# Fitting a minibinder to the strands of TagK

A methionine juts from a β-strand of the bacterial tagatose-1-phosphate kinase TagK, offering a flexible, greasy surface. A 74-residue minibinder covers it while pairing its own first strand with the target's N-terminal strand. All structures and outcomes here are computed predictions, not laboratory measurements.

Target: MIHTLTLNTAIDMNIFCDPLQPAAVNRTRQTEYCPNGKGVNVSLVLHHYQQPTHVMGIFGGFTGRYIVEELRKQHINVTPAWVAEPTRINIFINDGSDEYKLVKSRRAD

Starting binder: GVHIIIDGEHPVIVDDEDAPDAEPSEKEFRLPGGLRLFAEDDHLVLTDKDDNVLLRVYVKGLDPDSIRIYNLNQ

Folding the sequences together gives this model.
Amino acid sequence: MIHTLTLNTAIDMNIFCDPLQPAAVNRTRQTEYCPNGKGVNVSLVLHHYQQPTHVMGIFGGFTGRYIVEELRKQHINVTPAWVAEPTRINIFINDGSDEYKLVKSRRAD
Amino acid sequence: GVHIIIDGEHPVIVDDEDAPDAEPSEKEFRLPGGLRLFAEDDHLVLTDKDDNVLLRVYVKGLDPDSIRIYNLNQ
């Protein structure tokens, strides 16, 4: 059995919209929330191929609870470590012509 | 044995044979942010820098010497 440990878990929020307009309300056509993290993704692949796996990771807040719930709905064994800082959200906006990426700065600064 | 794949965006100290300050009988993997991963009886244990337990995972027949760490970004 392969255990995966993801130290920097995240949710990818993928937004699809018409070309962005400054100083206006921009409405999304579609929004997707995907669990992310290299270790989490390894376990998702293993699970897809019906290989035994166990997810471990550092999660926080409502975003962390969302990922853990989504993994458990897929019948993936997960043991979370809970911290106070909420699991980050990476935002990807595709407006038909361009892709914009908004990611939380690393604490190394 | 137990194979542990760790998200390698941060430096990871691999098993005690590669950790210069570790005693041969001590199996502790040092991770970014002061996190520590080790075996205690039949459990994998992750602690923070203040020795607070963040998670415990039961692994049947866990042998600390059989733990293999793989870093995804090595």
């Amino acid at each position: 059995m392969i255990h995966t440990l993801t130290l920097n878990t995240a949710i990818d929020m993928n937004i699809f919209c018409d070309p962005l307009q400054p100083a206006a309300v921009n409405r999304t056509r579609q929004t997707e929330y995907c669990p992310n993290g290299k270790g989490v993704n390894v376990s998702l692949v293993l699970h897809h191929y019906q290989q035994p796996t166990h997810v471990m990771g550092i999660f926080g807040g409502f975003t962390g609870r969302y990922i853990v719930e989504e993994l458990r709905k897929q019948h993936i064994n997960v043991t979370p470590a809970w911290v106070a800082e909420p699991t980050r959200i990476n935002i990807f906006i595709n407006d038909g012509s361009d892709e914009y990426k908004l990611v939380k700065s690393r604490r190394a600064d | 044995g137990v194979h542990i794949i760790i998200d390698g965006e941060h430096p990871v100290i691999v098993d005690d044979e590669d950790a210069p300050d570790a005693e041969p009988s001590e199996k502790e993997f040092r991770l970014p942010g002061g996190l520590r991963l080790f075996a205690e009886d039949d459990h994998l244990v992750l602690t923070d820098k203040d020795d607070n337990v963040l998670l415990r995972v039961y692994v049947k027949g866990l042998d600390p010497d059989s733990i293999r760490i793989y870093n995804l970004n090595q």

Each mutant carries substitutions in the binder and is compared with the baseline, the best design so far, from which it is made.

## The strand pairing

Problem: Binder I5 rests against target I2 and makes backbone hydrogen bonds with target H3 and L5. What does I to W at position 5 do?

Solution: It is predicted to impair binding and is dropped. The mutant has no reliable placement on the target, perhaps because the bulky ring crowds the paired strands.

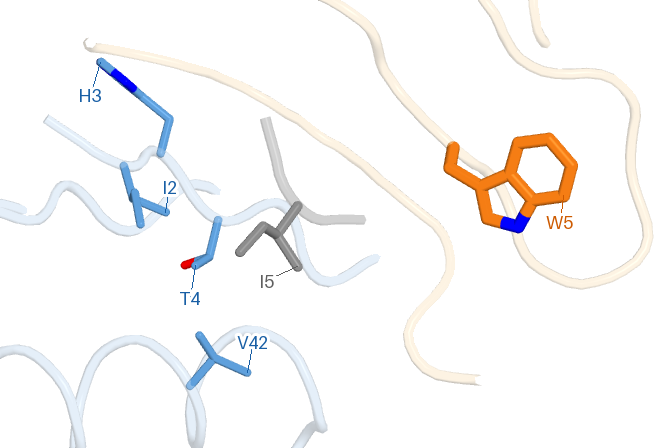
I to W at position 5, overlaid on the baseline pose, with the old side chain gray, the new one orange and target I2, H3, T4 and V42 blue. The close-ups each come from a single predicted structure, whose polar contacts are dashed; a bond that most other predictions lack is treated as absent in the text.

Problem: Along the same strand, binder D7 pairs with target L5 and touches T6 and K38. What follows from I to K at position 5 plus D to T at position 7?

Solution: The mutant is far inferior by the score. Its pose is uncertain, so contacts cannot tell us which substitution is responsible.

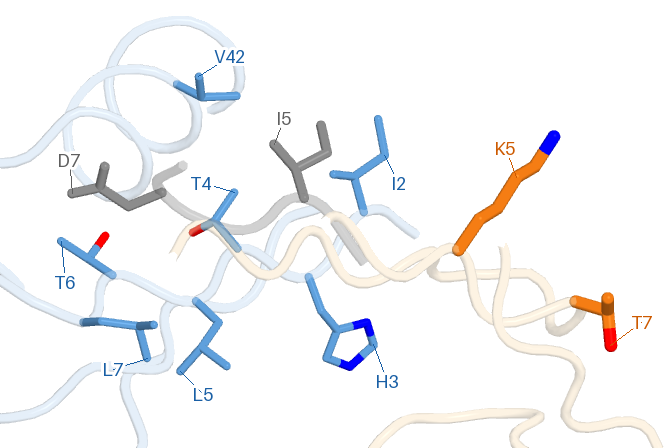
I to K at position 5 and D to T at position 7, overlaid on the baseline pose near target I2 through L7.

Problem: Binder P11, in the second strand, has no stable target contact, while binder V57 lies against target H54, M56 and T79. How do P to V at position 11 and V to Y at position 57 fare?

Solution: Together they are predicted to improve binding, and both enter the baseline. Binder Y57 keeps valine's partners and hydrogen-bonds to target H3 and H54. The pose shifts: the binder's first strand releases target I2 and H3, while V11 pairs with target L5. Binder E9 now bonds to target L7 and N8, and binder H10 meets target K38.

Valine supplies the backbone NH that proline lacks, which plausibly allows the new pairing, while tyrosine's hydroxyl suits histidines. Neither substitution can be credited alone.

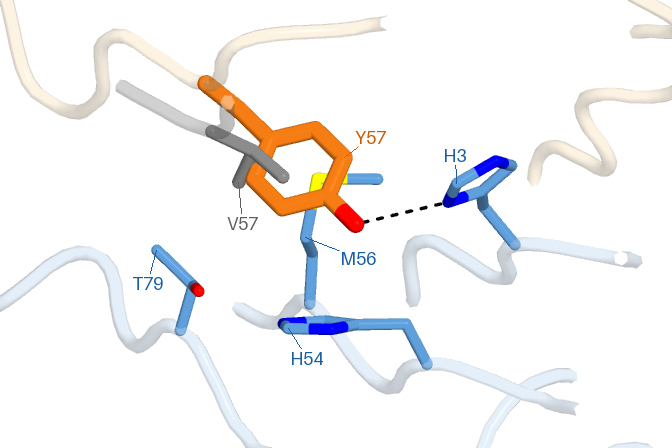
V to Y at position 57, with target H3, H54, M56 and T79.

## The hydrophobic patch

Problem: Binder L35, in the fourth strand, touches target L7 and I58. What happens with L to F at position 35?

Solution: The mutant is superior by the score and becomes the baseline. F35 sits against target I58, and binder L46 gains contact with target L5. The larger ring probably fills this nonpolar patch more snugly.

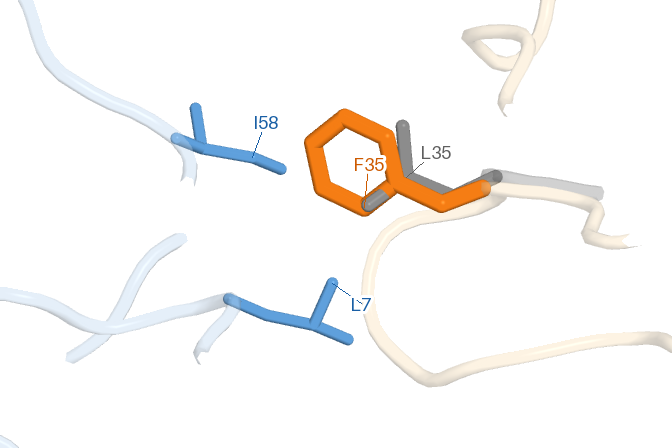
L to F at position 35, beside target L7 and I58.

Problem: From the third strand, binder L31 leans on target L7. What about L to H at position 31?

Solution: This is predicted to impair binding greatly, so leucine stays. Histidine still reaches target L7, but binder L46 loses target L5. A polar ring is probably a poor match for these greasy neighbors.

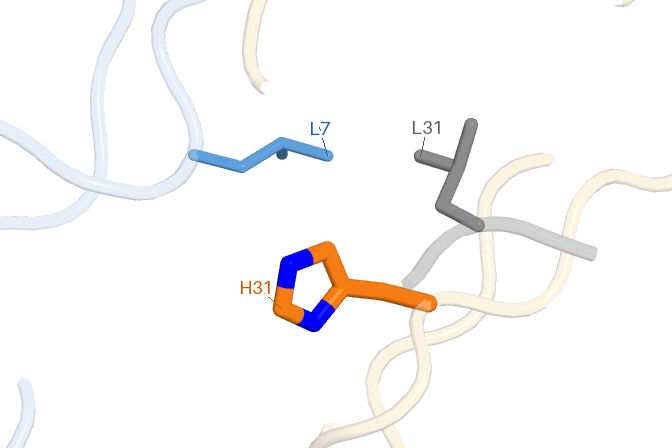
L to H at position 31, beside target L7.

## The target's histidines and the binder's loops

Problem: Binder I5 now has no steady partner, H10 touches target K38 and G39, and Y57 bonds to the target histidines. What comes of I to F at position 5, H to D at position 10 and Y to V at position 57?

Solution: By the score, the combination is far inferior. F5 makes no lasting contact, while D10 touches target K38 and bonds to the G39 backbone. V57 keeps only target M56, though binder V59 settles against target H3. Losing tyrosine's bonds may matter, but that effect is not isolated.

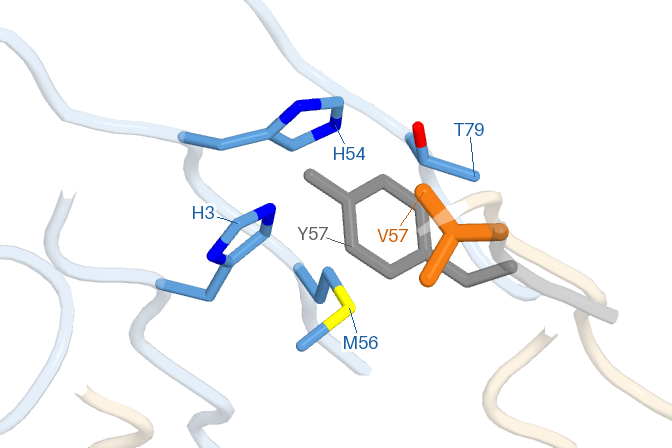
Y to V at position 57, with target H3, H54, M56 and T79.

Problem: Binder V59, in a loop, only grazes target H3. How does V to L at position 59 compare?

Solution: Predicted binding is about unchanged, and the baseline keeps valine. The longer leucine does rest against target H3, so an added contact need not bring a gain.

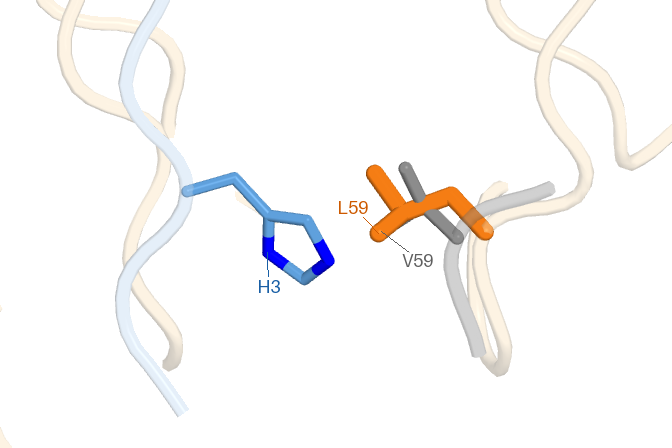
V to L at position 59, beside target H3.

Problem: In the binder's loops, G33 brushes target D109 and S66 has no stable partner. What if G to N at position 33 and S to D at position 66 accompany Y to V at position 57, beside the target histidines?

Solution: A large impairment of binding is predicted, and all are discarded. Neither N33 nor D66 holds a target contact, and V57 again retains only target M56. The cost could lie in the missing tyrosine, the altered loops or both.

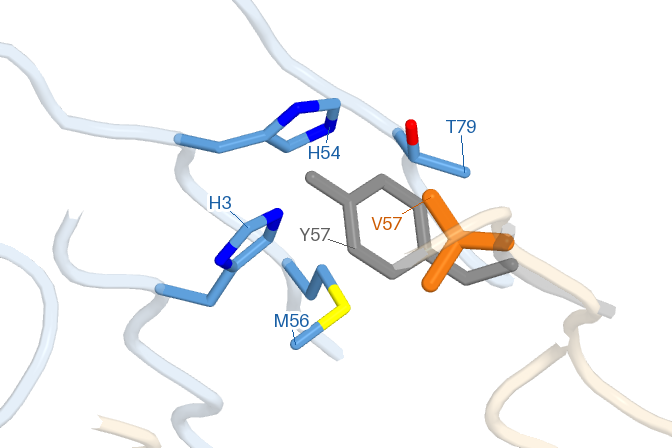
Y to V at position 57, facing target H3, H54, M56 and T79.

Problem: What does G to N at position 33, next to target D109, do alone?

Solution: It is far inferior by the score, although N33 gains a hydrogen bond to the backbone of target R107. The contacts do not explain this; the loop may need a backbone shape that glycine adopts easily. The previous result therefore cannot be pinned on losing tyrosine.

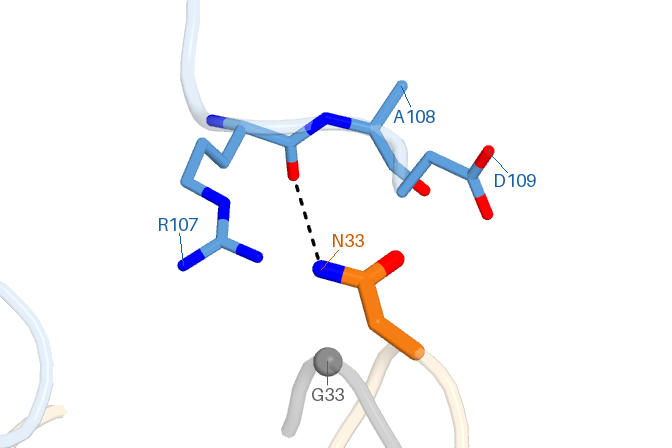
G to N at position 33, with target R107, A108 and D109.

## The rim of the site

Problem: Binder I13 pairs with and lies against target H3, and binder L54, in the sixth strand, touches target V83. What results from I to Q at position 13 with L to Y at position 54?

Solution: The pair is predicted to impair binding severely. Y54 still meets target V83, but Q13 disengages. The pose shifts back to first-strand pairing, giving up the contacts of binder E9 and H10 with target L7, N8 and K38. Isoleucine may help hold the second strand in place, though either substitution could be responsible.

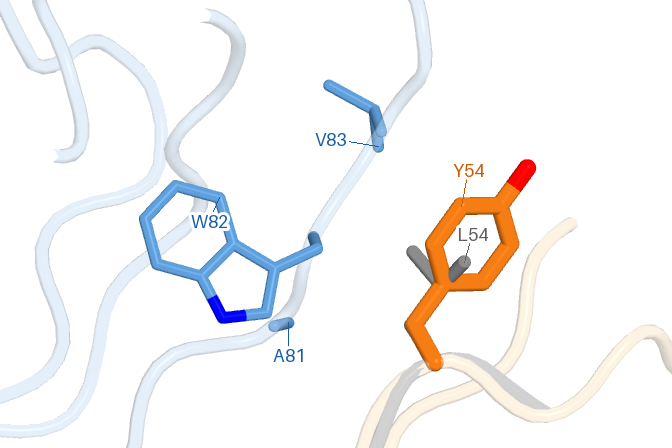
L to Y at position 54, with target A81, W82 and V83.

Problem: Consider the same leucine against target V83. How does L to R at position 54 fare?

Solution: The mutant is far inferior by the score, and leucine remains. Arginine still touches target V83 and adds a hydrogen bond to the W82 backbone. That bond probably cannot repay the cost of putting a charge against a nonpolar surface.

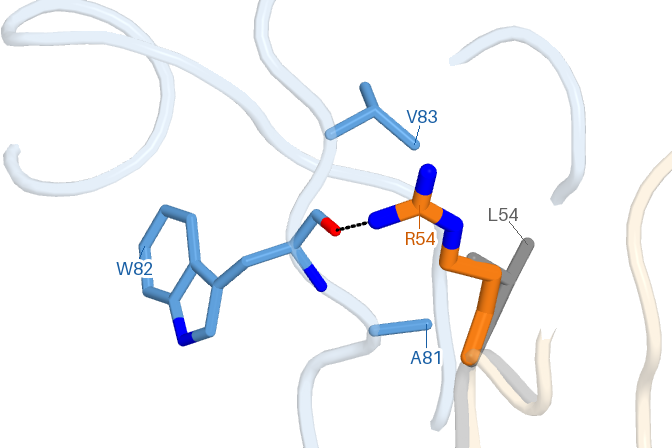
L to R at position 54, with target A81, W82 and V83.

## Around target L7

Problem: Binder F35 presses against target I58. What is the effect of F to I at position 35?

Solution: It is predicted to impair binding sharply. I35 scarcely reaches target I58, while binder L37 and L54 lose target L5 and V83, respectively. Since leucine also trails phenylalanine, size seems to matter, and isoleucine's branching near the backbone may further spoil the fit.

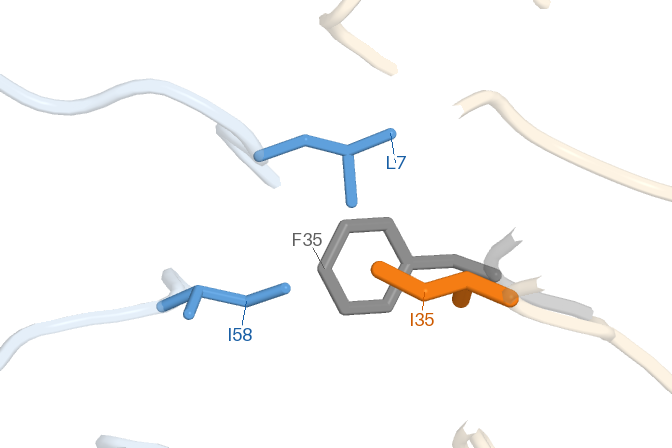
F to I at position 35, beside target L7 and I58.

Problem: Binder V11 both pairs with and nestles against target L5. What does V to I at position 11 bring?

Solution: The mutant is inferior by the score, so valine stays. I11 preserves the pairing and also reaches target L7, but binder L46 loses target L5. The extra carbon may crowd the neighboring side chains.

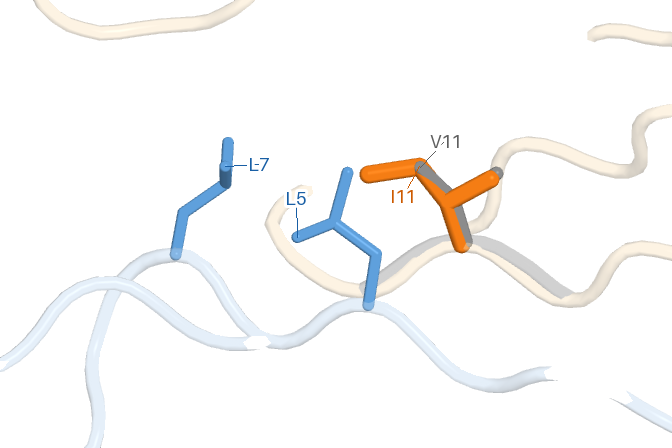
V to I at position 11, beside target L5 and L7.

Problem: Binder L31 and L54 contact target L7 and V83, respectively. What about L to I at position 31 together with L to W at position 54?

Solution: This is predicted to impair binding greatly, and no dependable pose emerges. Both positions remain hydrophobic, which suggests a problem of shape, but there are no contacts to locate it.

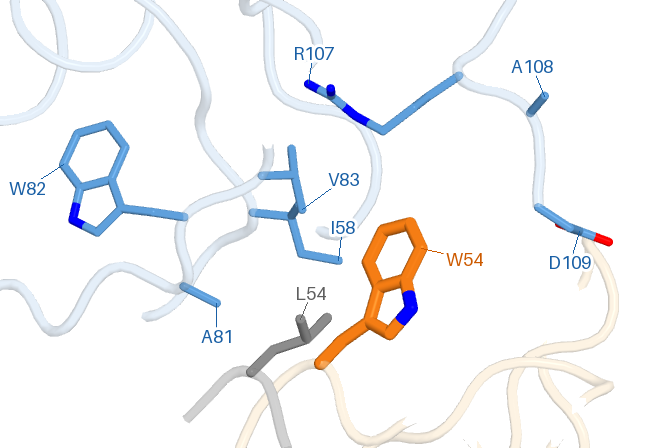
L to W at position 54, with target I58, A81 through V83 and R107 through D109.

Problem: Binder V11 pairs with target L5, and binder G34, in the fourth strand, skims target D109. How do V to N at position 11 and G to R at position 34 compare with the baseline?

Solution: They are far inferior by the score. R34 still only skims target D109, while the pose shifts and N11 loses its hold. Binder E9 and H10 also let go of target L7, N8 and K38. Asparagine, polar and a poor strand former, is a plausible cause, though it is not tested alone.

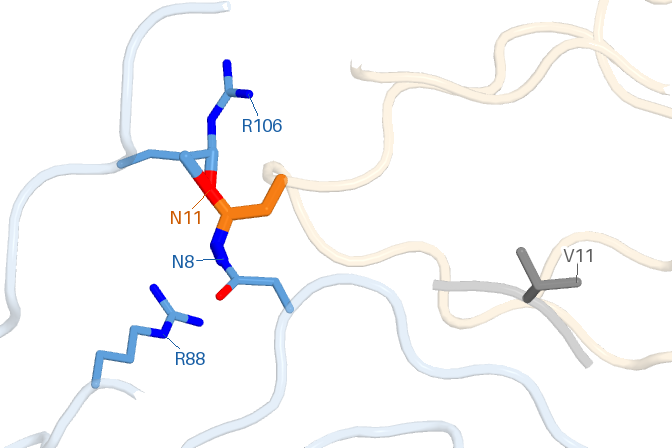
V to N at position 11, with the baseline binder overlaid on the new pose near target N8, R88 and R106.

Problem: Binder E9, in a loop, bonds to the target L7 backbone and to N8. Binder V59 grazes target H3, and binder I69, in the seventh strand, has no steady partner. What follows from E to D at position 9, V to L at position 59 and I to V at position 69?

Solution: The combination is predicted to improve binding, and all three are kept. D9 retains the hydrogen bonds and adds a salt bridge to target R106. L59 rests on target H3, and V69 stays disengaged. Since L59 alone made little difference, better placement of the shorter acid is the likeliest explanation, though it is not isolated.

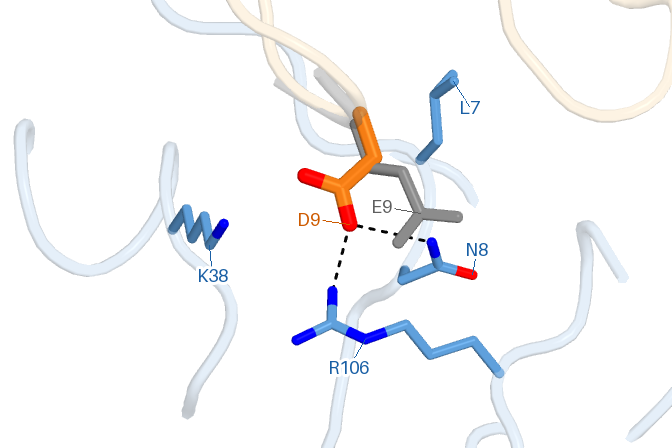
E to D at position 9, with target L7, N8, K38 and R106.

## The whole interface

This last mutant is the best overall, far superior to the start by the score, and its interface is confidently predicted. It carries D9, V11, F35, Y57, L59 and V69.

Final binder: GVHIIIDGDHVVIVDDEDAPDAEPSEKEFRLPGGFRLFAEDDHLVLTDKDDNVLLRYYLKGLDPDSIRVYNLNQ

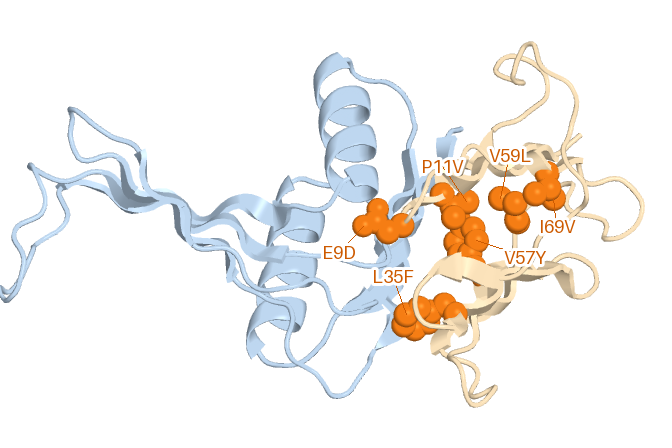
The final complex, with the target pale blue, the binder pale orange and side chains that differ from the start as orange spheres.

The predictions favor a binder whose backbone pairs with target H3, L5 and L7, here through I13, V11 and D9. Compact, strand-forming valine suits position 11. The best combinations also place a short acid at position 9, near target N8 and R106, and a tyrosine at position 57, bonding to target H3 and H54.

Beside that pairing, they favor closely fitted nonpolar side chains: phenylalanine at position 35 against target I58, leucine at 31 against target L7 and leucine at 54 against target V83. Binder L44 and L55 cover target M56, though neither is varied.

They disfavor polar or charged replacements for binder L31 and L54, a smaller side chain at 35, extra bulk at 11 and asparagine in place of the loop glycine at 33, even when the substitution adds a hydrogen bond.